User: What surface does this antibody Fv cover on its target, a PqqD family protein from a candidate bacterial phylum?

Target: MKANQRFRTRKDLKGWVVYFESEGPLEMPELSAKVIEQLSEEKNRDELIAFVKENYPDANAEAEVDEIIETLSNFSLLSL

Starting Fv: VH: EVQLVESGGGLIQPGGSLRLSCAASGLTLSSSIMHWVRQAPGKGLEWVSVLLLGFYPRYADSVKGRFTISRNNSKNTLYLQMNSLRAEDTAIYYCARFINRALDSWGQGTLVTVSS VL: DIQMTQSPSSVSASVGDRVTITCRASQGVNKYLAWYQQKPGKAPQLLIYAADKLQSGVPPRFSGSGSGTDFTLTITSLQPEDFASYYCQQLKGFSPATFGGGTKVEIK

Backbone model:
């Protein structure tokens, strides 16, 4: 899976902002923005979970990845 | 079968607070994007709020800072905490599931009346 | 914010008639538009998603078309159970998910 369009990311005072071409600015927590950055390249679920475990060891990596994928899928922002 | 049942509506004075509940069955809220939508008596539908997964919740400008959307995954229940209520908040409040950029399942609604 | 202008506000029609309802967005919303039916005293029900995709269980006399700013809901042979109000909703971005003002369809 990967993002199906170009995007940019920017750190903000409250978290991060991701700019998709089709959706405009989307404010989100850092973890979610960093997972989306991984999706600039083709990744599978296990690779995303490994990324979250390495960089956010206190997070529930499987739940966080599945939540982010579910939202992106519902907004048609992923290529499979 | 998906079922959504709203509760917690009633009569409240302006400036009061009320918490709405939306009990879900046939879906798992921890993996579902959920909305609140309201409808004033005799009026059209008005979007109120969305609870996204892994992202910040969003609110209509008319309710920002007064309303808070949340969930309890173990109870499979969505909430809308409404503070500083005004007469213009009088409406039937619906919860609905978002999938594929549409609200595919709706509850029956719960009536909130804000009046002196 | 994206405003949705829905017209007409009401229509009177006979059983068997073709009914057309339009929505116009103040900005392009791609195909991210849904149509809902609401019968008196009931919750809304999804008819059309992604501008032109029929929700499961919805009769094929309902169809949607359009993209960008101009969208149409068509009922090709109006039935007595189609007496209801109809709403469009744009779902571009995470928020706001703005509704049109509604169209009341009355059976003559």
């Amino acid at each position: 899976m990967k993002a199906n369009q170009r995007f940019r990311t920017r750190k903000d005072l409250k978290g991060w902002v991701v700019y998709f071409e089709s959706e405009g600015p989307l404010e989100m927590p850092e973890l979610s923005a960093k997972v989306i950055e991984q999706l600039s390249e083709e990744k599978n679920r296990d690779e995303l979970i490994a990324f979250v475990k390495e960089n956010y060891p206190d997070a529930n990596a499987e739940a966080e990845v599945d939540e982010i994928i579910e939202t992106l899928s519902n907004f048609s922002l992923l290529s499979l | 079968e998906v079922q959504l049942v709203e509760s917690g509506g009633g009569l409240i004075q302006p400036g009061g607070s009320l918490r709405l509940s939306c009990a879900a069955s046939g879906l798992t809220l921890s993996s579902s994007i959920m909305h609140w939508v309201r409808q004033a008596p005799g009026k059209g539908l008005e979007w109120v709020s969305v609870l996204l997964l892994g992202f910040y919740p969003r609110y209509a400008d008319s309710v920002k800072g007064r309303f808070t959307i949340s969930r309890n995954n173990s109870k499979n229940t969505l909430y809308l905490q409404m503070n500083s209520l005004r007469a213009e908040d009088t409406a039937i409040y619906y919860c609905a599931r978002f999938i594929n950029r549409a609200l595919d399942s709706w509850g029956q609604g719960t009536l909130v009346t804000v009046s002196s | 914010d994206i405003q949705m202008t829905q017209s007409p506000s009401s229509v009177s029609a006979s059983v068997g008639d073709r009914v057309t309802i339009t929505c116009r967005a103040s900005q392009g919303v791609n195909k991210y538009l849904a149509w809902y039916q609401q019968k008196p005293g009931k919750a809304p029900q999804l008819l059309i998603y992604a501008a032109d995709k029929l929700q499961s269980g919805v009769p094929p006399r309902f169809s949607g078309s359009g993209s960008g700013t101009d969208f149409t809901l068509t009922i090709t042979s109006l039935q007595p159970e189609d007496f209801a109000s109809y709403y469009c909703q744009q779902l571009k971005g995470f928020s706001p998910a703005t509704f049109g003002g509604g169209t009341k369809v009355e059976i003559k």

Expert: It covers a helical face running from target Glu67 to Phe75, the neighboring helical residues Ser32 and Ile36, and a strand from Leu26 to Met28 with its flanking loops. All structures and binding outcomes here are computed, not measured.

Binder residues are marked HC (heavy chain) or LC (light chain) and numbered sequentially along each chain; unmarked residues belong to the target. Each mutant is built on and compared with the baseline, the best design so far.

User: Is HC Arg58→Lys enhancing, neutral or detrimental for affinity?

Expert: Enhancing, by prediction, so it enters the baseline. In CDR-H2, the arginine only grazes Leu26 and Glu27, and the lysine instead brushes Pro25. The positive charge stays, and the slimmer tip may fit beside the strand more easily, but such faint contacts explain little.

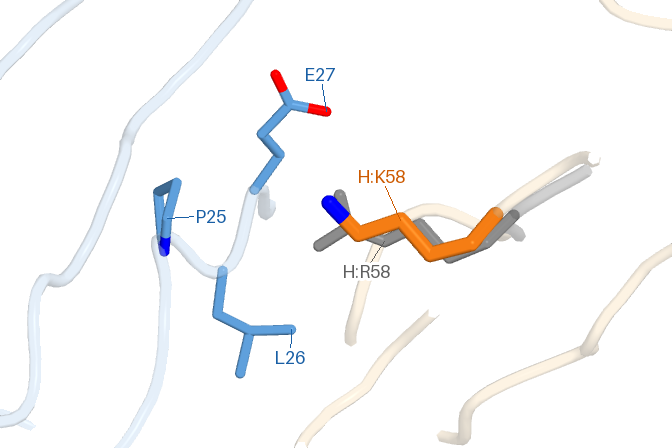
HC Arg58→Lys near target Pro25, Leu26 and Glu27, with the old side chain gray, the new one orange and target residues blue. Only one of the repeated predictions is pictured each time, with dashes for its possible hydrogen bonds; the text follows the consensus of the predictions, so the two can differ.

User: Is the effect of HC Tyr56→Phe positive, negative or null?

Expert: Null in the prediction, and the baseline stands. Removing the hydroxyl from this CDR-H2 residue costs a hydrogen bond to the Lys14 backbone. The ring still lies against Glu27, Met28 and Pro29, and the main-chain hydrogen bond with Glu27 survives, suggesting that the hydroxyl is dispensable.

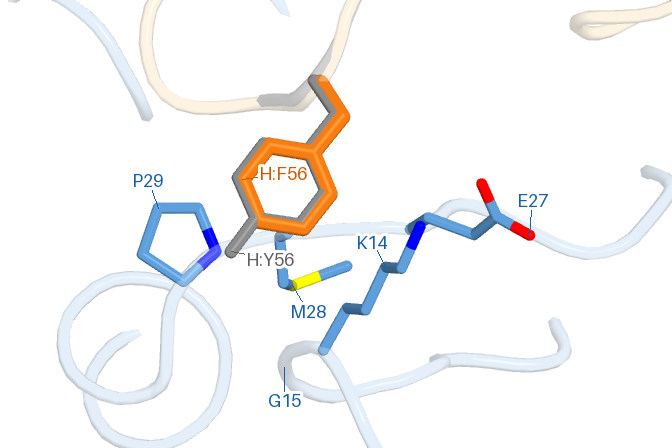
HC Tyr56→Phe with target Lys14, Glu27, Met28 and Pro29.

User: With HC Ile33→Ala and HC Leu53→Ala, how does binding compare with the baseline?

Expert: It is predicted to be far weaker. HC Ile33, in CDR-H1, rests on Thr71 and Asn74, whereas alanine hardly reaches Asn74. In CDR-H2, HC Ala53 keeps the leucine's Glu67 contact and backbone hydrogen bond to Thr71 but loses Glu70. Thinner coverage of the helix probably matters, though neither mutation can be singled out.

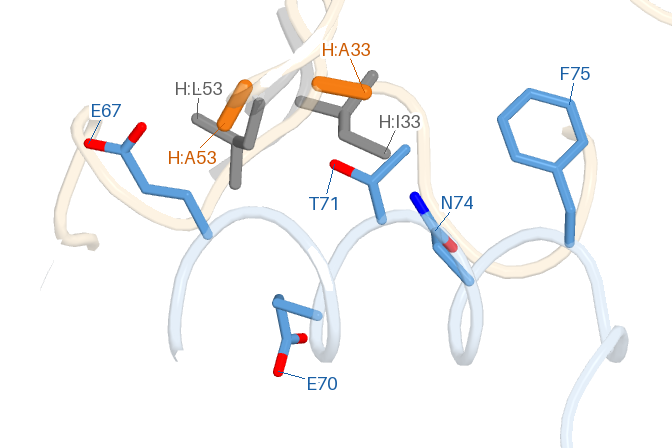
HC Ile33→Ala and HC Leu53→Ala with target Glu67, Glu70, Thr71 and Asn74.

User: Would HC Gly54→Asp make the complex more or less stable?

Expert: Much less stable, as modelled. The CDR-H2 glycine hydrogen-bonds through its backbone to Ser32. Aspartate loses that bond and presses a negative charge against Glu64 and Glu67, while HC Leu53 loses its bond to Thr71. Repulsion and crowding plausibly dislodge the loop.

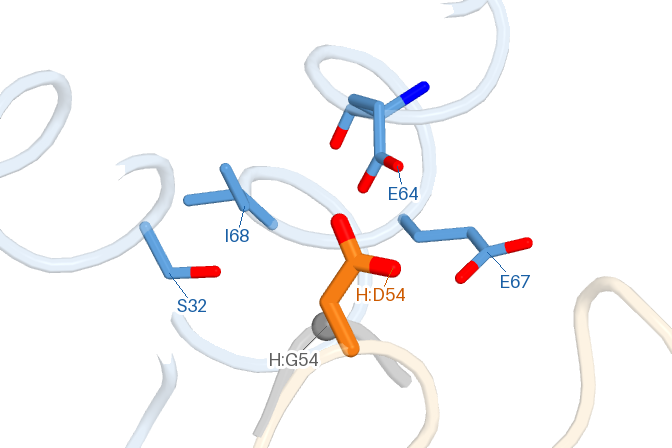
HC Gly54→Asp with target Ser32, Glu64 and Glu67.

User: How would you classify HC Leu53→Trp?

Expert: As strongly detrimental to predicted affinity. Leucine fits along Glu67 and Glu70, its backbone bonded to Thr71. With tryptophan, the binder cannot be placed reliably, so its new contacts are unknown. The large ring may simply not fit against the helix.

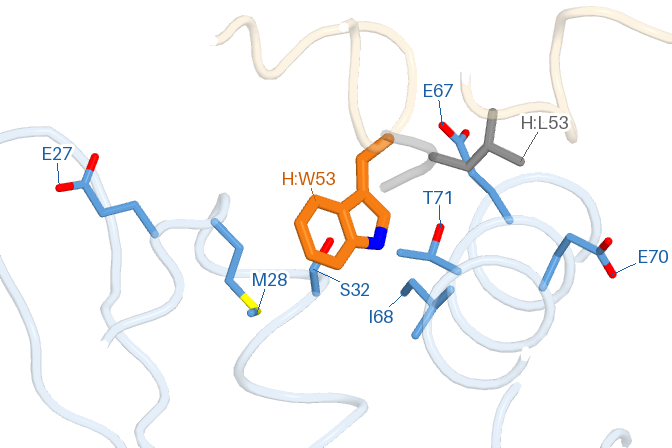
HC Leu53→Trp with target Glu67, Glu70 and Thr71.

User: What is the effect of HC Leu52→His together with HC Phe55→Tyr?

Expert: The computed effect is strongly negative. Both sit in CDR-H2. Histidine touches Phe75 just as leucine does. HC Phe55 nestles among Leu26, Met28, Ile36, Ile68, Thr71 and Leu72, but tyrosine loses Ile36, Ile68 and Leu72. A hydroxyl is likely unwelcome in this greasy pocket, although the more polar histidine could also contribute.

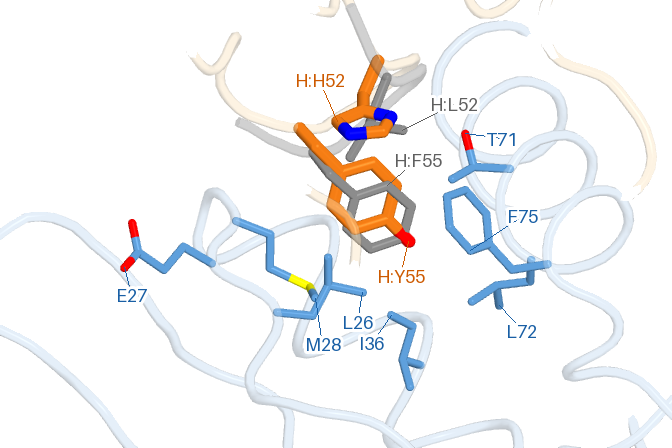
HC Leu52→His and HC Phe55→Tyr with target Leu26, Met28, Ile36, Leu72 and Phe75.

User: How does the mutant with HC Tyr56→His and HC Phe98→Tyr compare?

Expert: It is expected to bind comparably, leaving the baseline unchanged. Histidine gives up the bond to Lys14 but preserves the contacts from Glu27 to Pro29. In CDR-H3, tyrosine covers Asn74 and Phe75 as phenylalanine does. Both sites seem to accept another aromatic ring, unless opposing effects cancel.

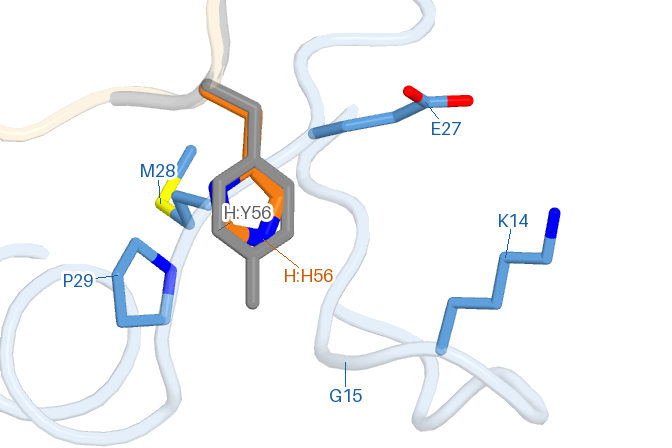
HC Tyr56→His with target Lys14, Glu27, Met28 and Pro29.

User: Is the complex more or less stable with HC Phe98→Leu?

Expert: Less stable, according to the prediction. Leucine still meets Phe75 but no longer Asn74, and HC Phe55 slips away from Ile68. A broad, flat ring apparently spans this end of the helix better than a branched chain.

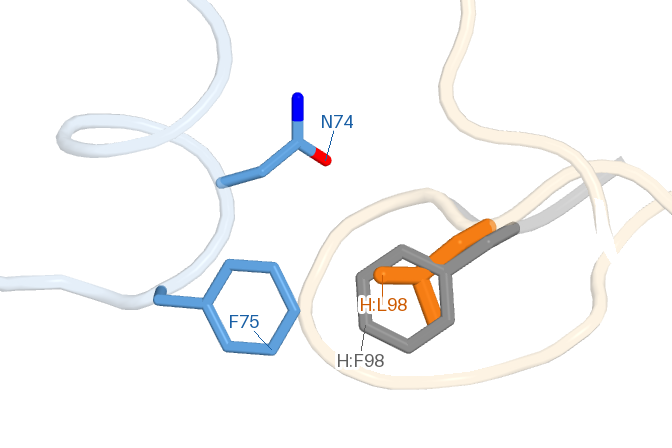
HC Phe98→Leu with target Asn74 and Phe75.

User: Are HC Ile33→Leu and HC Phe55→Trp jointly enhancing, neutral or detrimental?

Expert: Highly detrimental, the prediction says. Leucine adds Phe75 to the isoleucine's contacts, and tryptophan occupies the pocket but loses Leu26. Next door, HC Tyr56 loses its main-chain bond with Glu27. The larger ring may push the loop off the strand, but its effect cannot be separated from the leucine's.

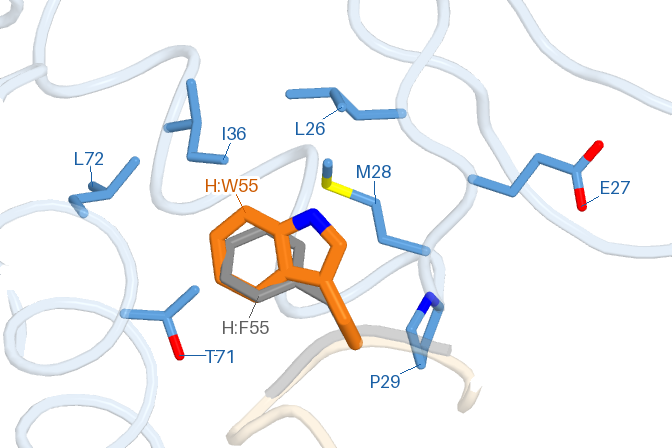
HC Phe55→Trp with target Leu26, Glu27, Met28, Ile36 and Leu72.

User: Is the effect of HC Tyr56→Asn with HC Asn100→Asp positive, negative or null?

Expert: It is predicted to be positive, and both mutations join HC Lys58 in the baseline. HC Asn56 keeps the main-chain bond with Glu27 and touches Glu27 and Met28, while letting go of Lys14 and Pro29. In CDR-H3, HC Asp100 only skims Asn74, as the asparagine does. These contacts do not explain the gain, and either mutation could be responsible.

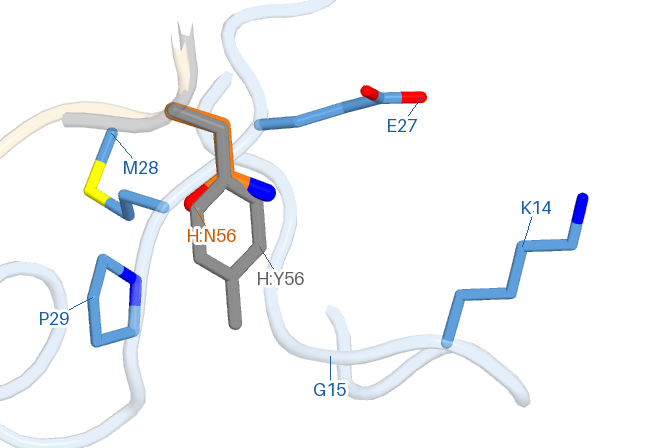
HC Tyr56→Asn with target Lys14, Glu27, Met28 and Pro29.

User: How does binding compare after HC Leu53→Pro and HC Gly54→Phe?

Expert: Modelled binding is far worse, and no dependable arrangement of the complex emerges. The original residues make backbone hydrogen bonds to Thr71 and Ser32. Proline restricts the backbone and lacks an amide hydrogen, while phenylalanine adds bulk where glycine has none. Either could disrupt the loop.

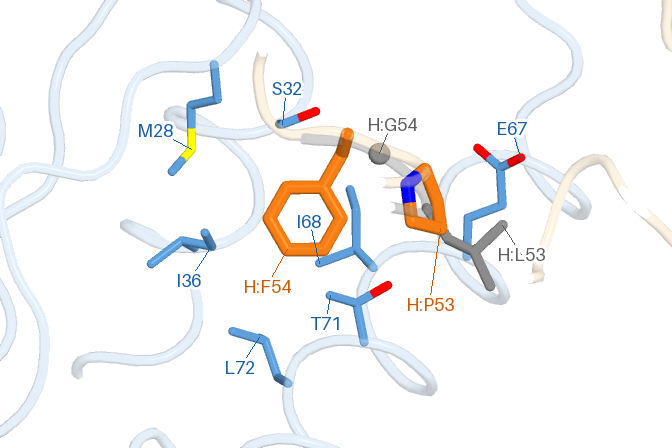
HC Leu53→Pro and HC Gly54→Phe with target Ser32, Glu67 and Thr71.

User: What would HC Phe98→Gly do to the stability of the complex?

Expert: It is predicted to lower it. Glycine gains a backbone hydrogen bond to Asn74 but gives up the ring's packing against Asn74 and Phe75. As with leucine here, the missing aromatic surface seems to be the cost.

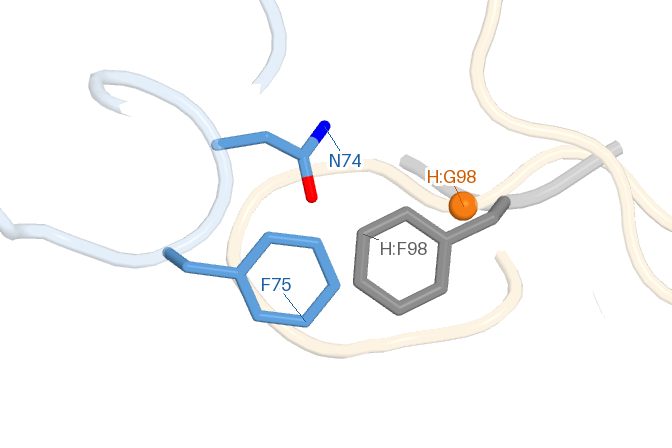
HC Phe98→Gly with target Asn74 and Phe75.

User: How do you classify HC Asn56→Lys?

Expert: As very detrimental to computed affinity. Lysine keeps the main-chain bond with Glu27 and reaches the Lys14 backbone, but loses Met28, which tyrosine, phenylalanine, histidine and asparagine all touch. That loss, or a positive charge brought near Lys14, may outweigh the added hydrogen bond.

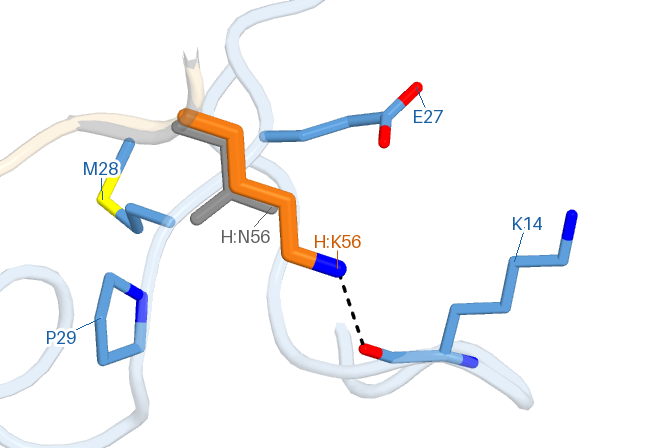
HC Asn56→Lys with target Lys14, Glu27 and Met28.

User: Is LC Tyr32→Lys positive, negative or null?

Expert: Negative, in the prediction. This CDR-L1 tyrosine makes only glancing contact with Ser76, and lysine holds no lasting contact with the target. So small a change hardly accounts for the result; perhaps the ring supports neighboring binder loops.

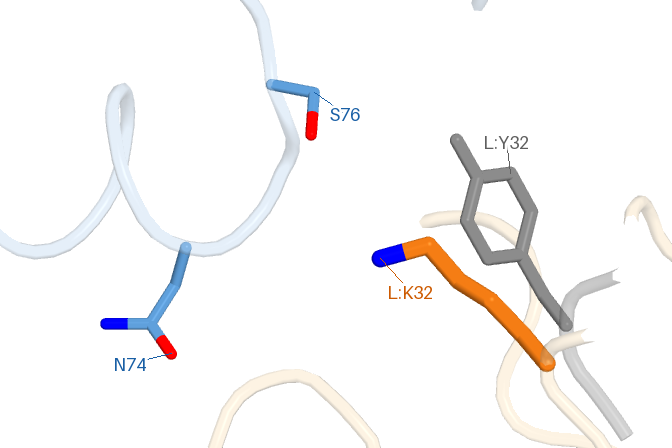
LC Tyr32→Lys with target Asn74 and Ser76.

User: How does the binder fare against the baseline with HC Leu53→Asn?

Expert: It is expected to bind far worse. Asparagine retains Glu67 and the backbone bond to Thr71 but loses Glu70, even as HC Arg101 gains a salt bridge with Glu23. Since asparagine is close to leucine in size, the site probably needs a nonpolar surface against the glutamates' carbon stems.

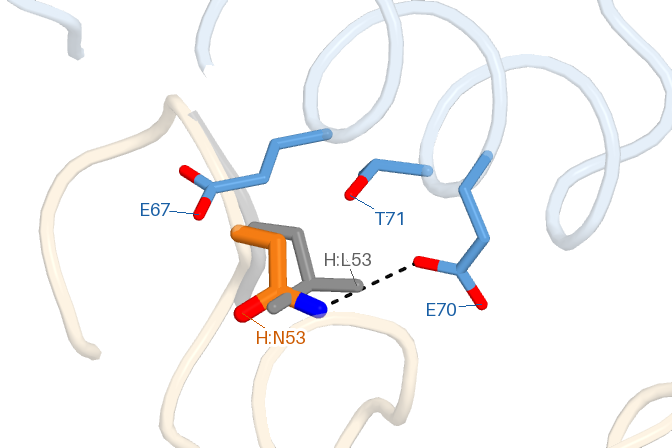
HC Leu53→Asn with target Glu67, Glu70 and Thr71.

User: Would HC Phe55→Leu plus LC Phe94→Asn give a more or less stable complex?

Expert: About equally stable, as computed, so the baseline stays. Leucine keeps Leu26, Met28 and Thr71 but loses Ile36 and Leu72. In CDR-L3, LC Phe94 lies against Glu23, Leu26, Thr71, Phe75 and Leu77, whereas asparagine merely brushes Pro25, Leu26 and Phe75. A salt bridge gained between HC Arg101 and Glu23 may compensate, but the contacts do not fully explain this tolerance.

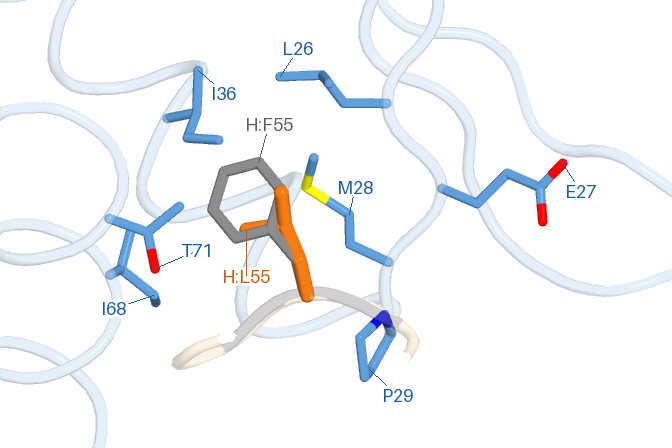
HC Phe55→Leu with target Leu26, Met28, Ile36 and Thr71.

User: Is HC Leu53→Ile with LC Phe94→Ala enhancing, neutral or detrimental?

Expert: Strongly detrimental, by prediction. Isoleucine reproduces the leucine's contacts. Alanine keeps only Phe75 from the ring's packing and adds a backbone bond to Glu23. Blaming the lost ring is tempting, yet the mutant with LC Asn94 holds up without it. Isoleucine's branching near the backbone might also strain CDR-H2, so the cause remains open.

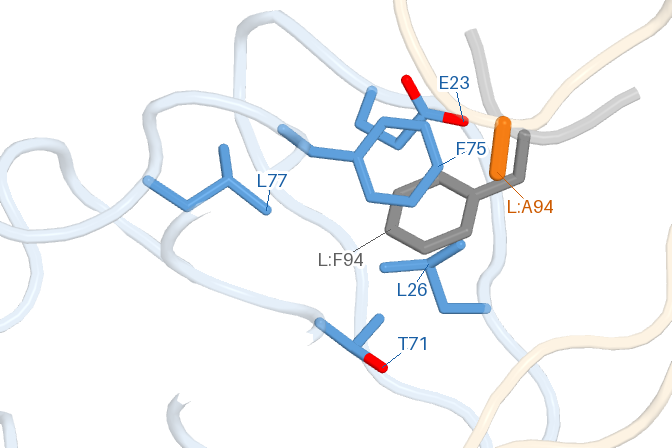
LC Phe94→Ala with target Glu23, Leu26, Thr71, Phe75 and Leu77.

User: What is the effect on affinity of HC Leu53→Arg with HC Gly54→Leu?

Expert: The predicted effect is sharply negative. The original pair sits close against Glu67, Glu70, Thr71 and Ser32, while the mutant's placement is too uncertain to assign contacts. Arginine might seem suited to the glutamates, but both replacements add bulk, and crowding is a plausible cause.

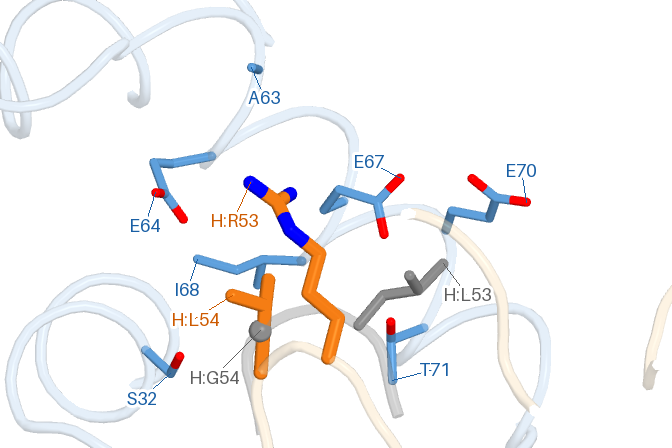
HC Leu53→Arg and HC Gly54→Leu with target Ser32, Glu67, Glu70 and Thr71.

User: Which design comes out best, and what does this target want from a binder?

Expert: The best carries HC Arg58→Lys, HC Tyr56→Asn and HC Asn100→Asp. It is predicted to bind far better than the starting Fv, with a confidently modelled interface.

Final Fv: VH: EVQLVESGGGLIQPGGSLRLSCAASGLTLSSSIMHWVRQAPGKGLEWVSVLLLGFNPKYADSVKGRFTISRNNSKNTLYLQMNSLRAEDTAIYYCARFIDRALDSWGQGTLVTVSS VL: DIQMTQSPSSVSASVGDRVTITCRASQGVNKYLAWYQQKPGKAPQLLIYAADKLQSGVPPRFSGSGSGTDFTLTITSLQPEDFASYYCQQLKGFSPATFGGGTKVEIK

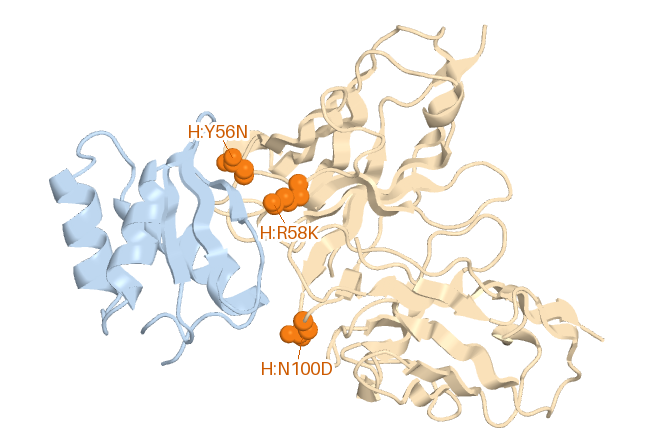
The whole final complex, with the target pale blue, the binder pale orange and side chains that differ from the start as orange spheres.

The predictions favor an interface centered on CDR-H2, with nonpolar HC Leu53 along Glu67 and Glu70 and tiny HC Gly54 beside Ser32. HC Phe55 fills the hydrophobic pocket around Met28, Ile36 and Leu72, though leucine is tolerated there alongside LC Asn94. Along the strand, they favor HC Asn56, in combination with HC Asp100, and HC Lys58, which in the final model hydrogen-bonds to the Pro25 backbone.

Around Asn74 and Phe75, they favor an aromatic ring at HC position 98. HC Ile33, HC Leu52, HC Arg101 and LC Phe94 also cover this patch, and framework HC Arg71 forms a salt bridge with Glu67, but their individual contributions are unresolved.

The predictions argue against bulky or polar replacements for HC Leu53, an acid or added bulk at HC position 54, lysine at HC position 56 or LC position 32, and removing the ring of HC Phe98. Tyrosine and tryptophan at HC position 55 are also suspect, though each appears only alongside another mutation.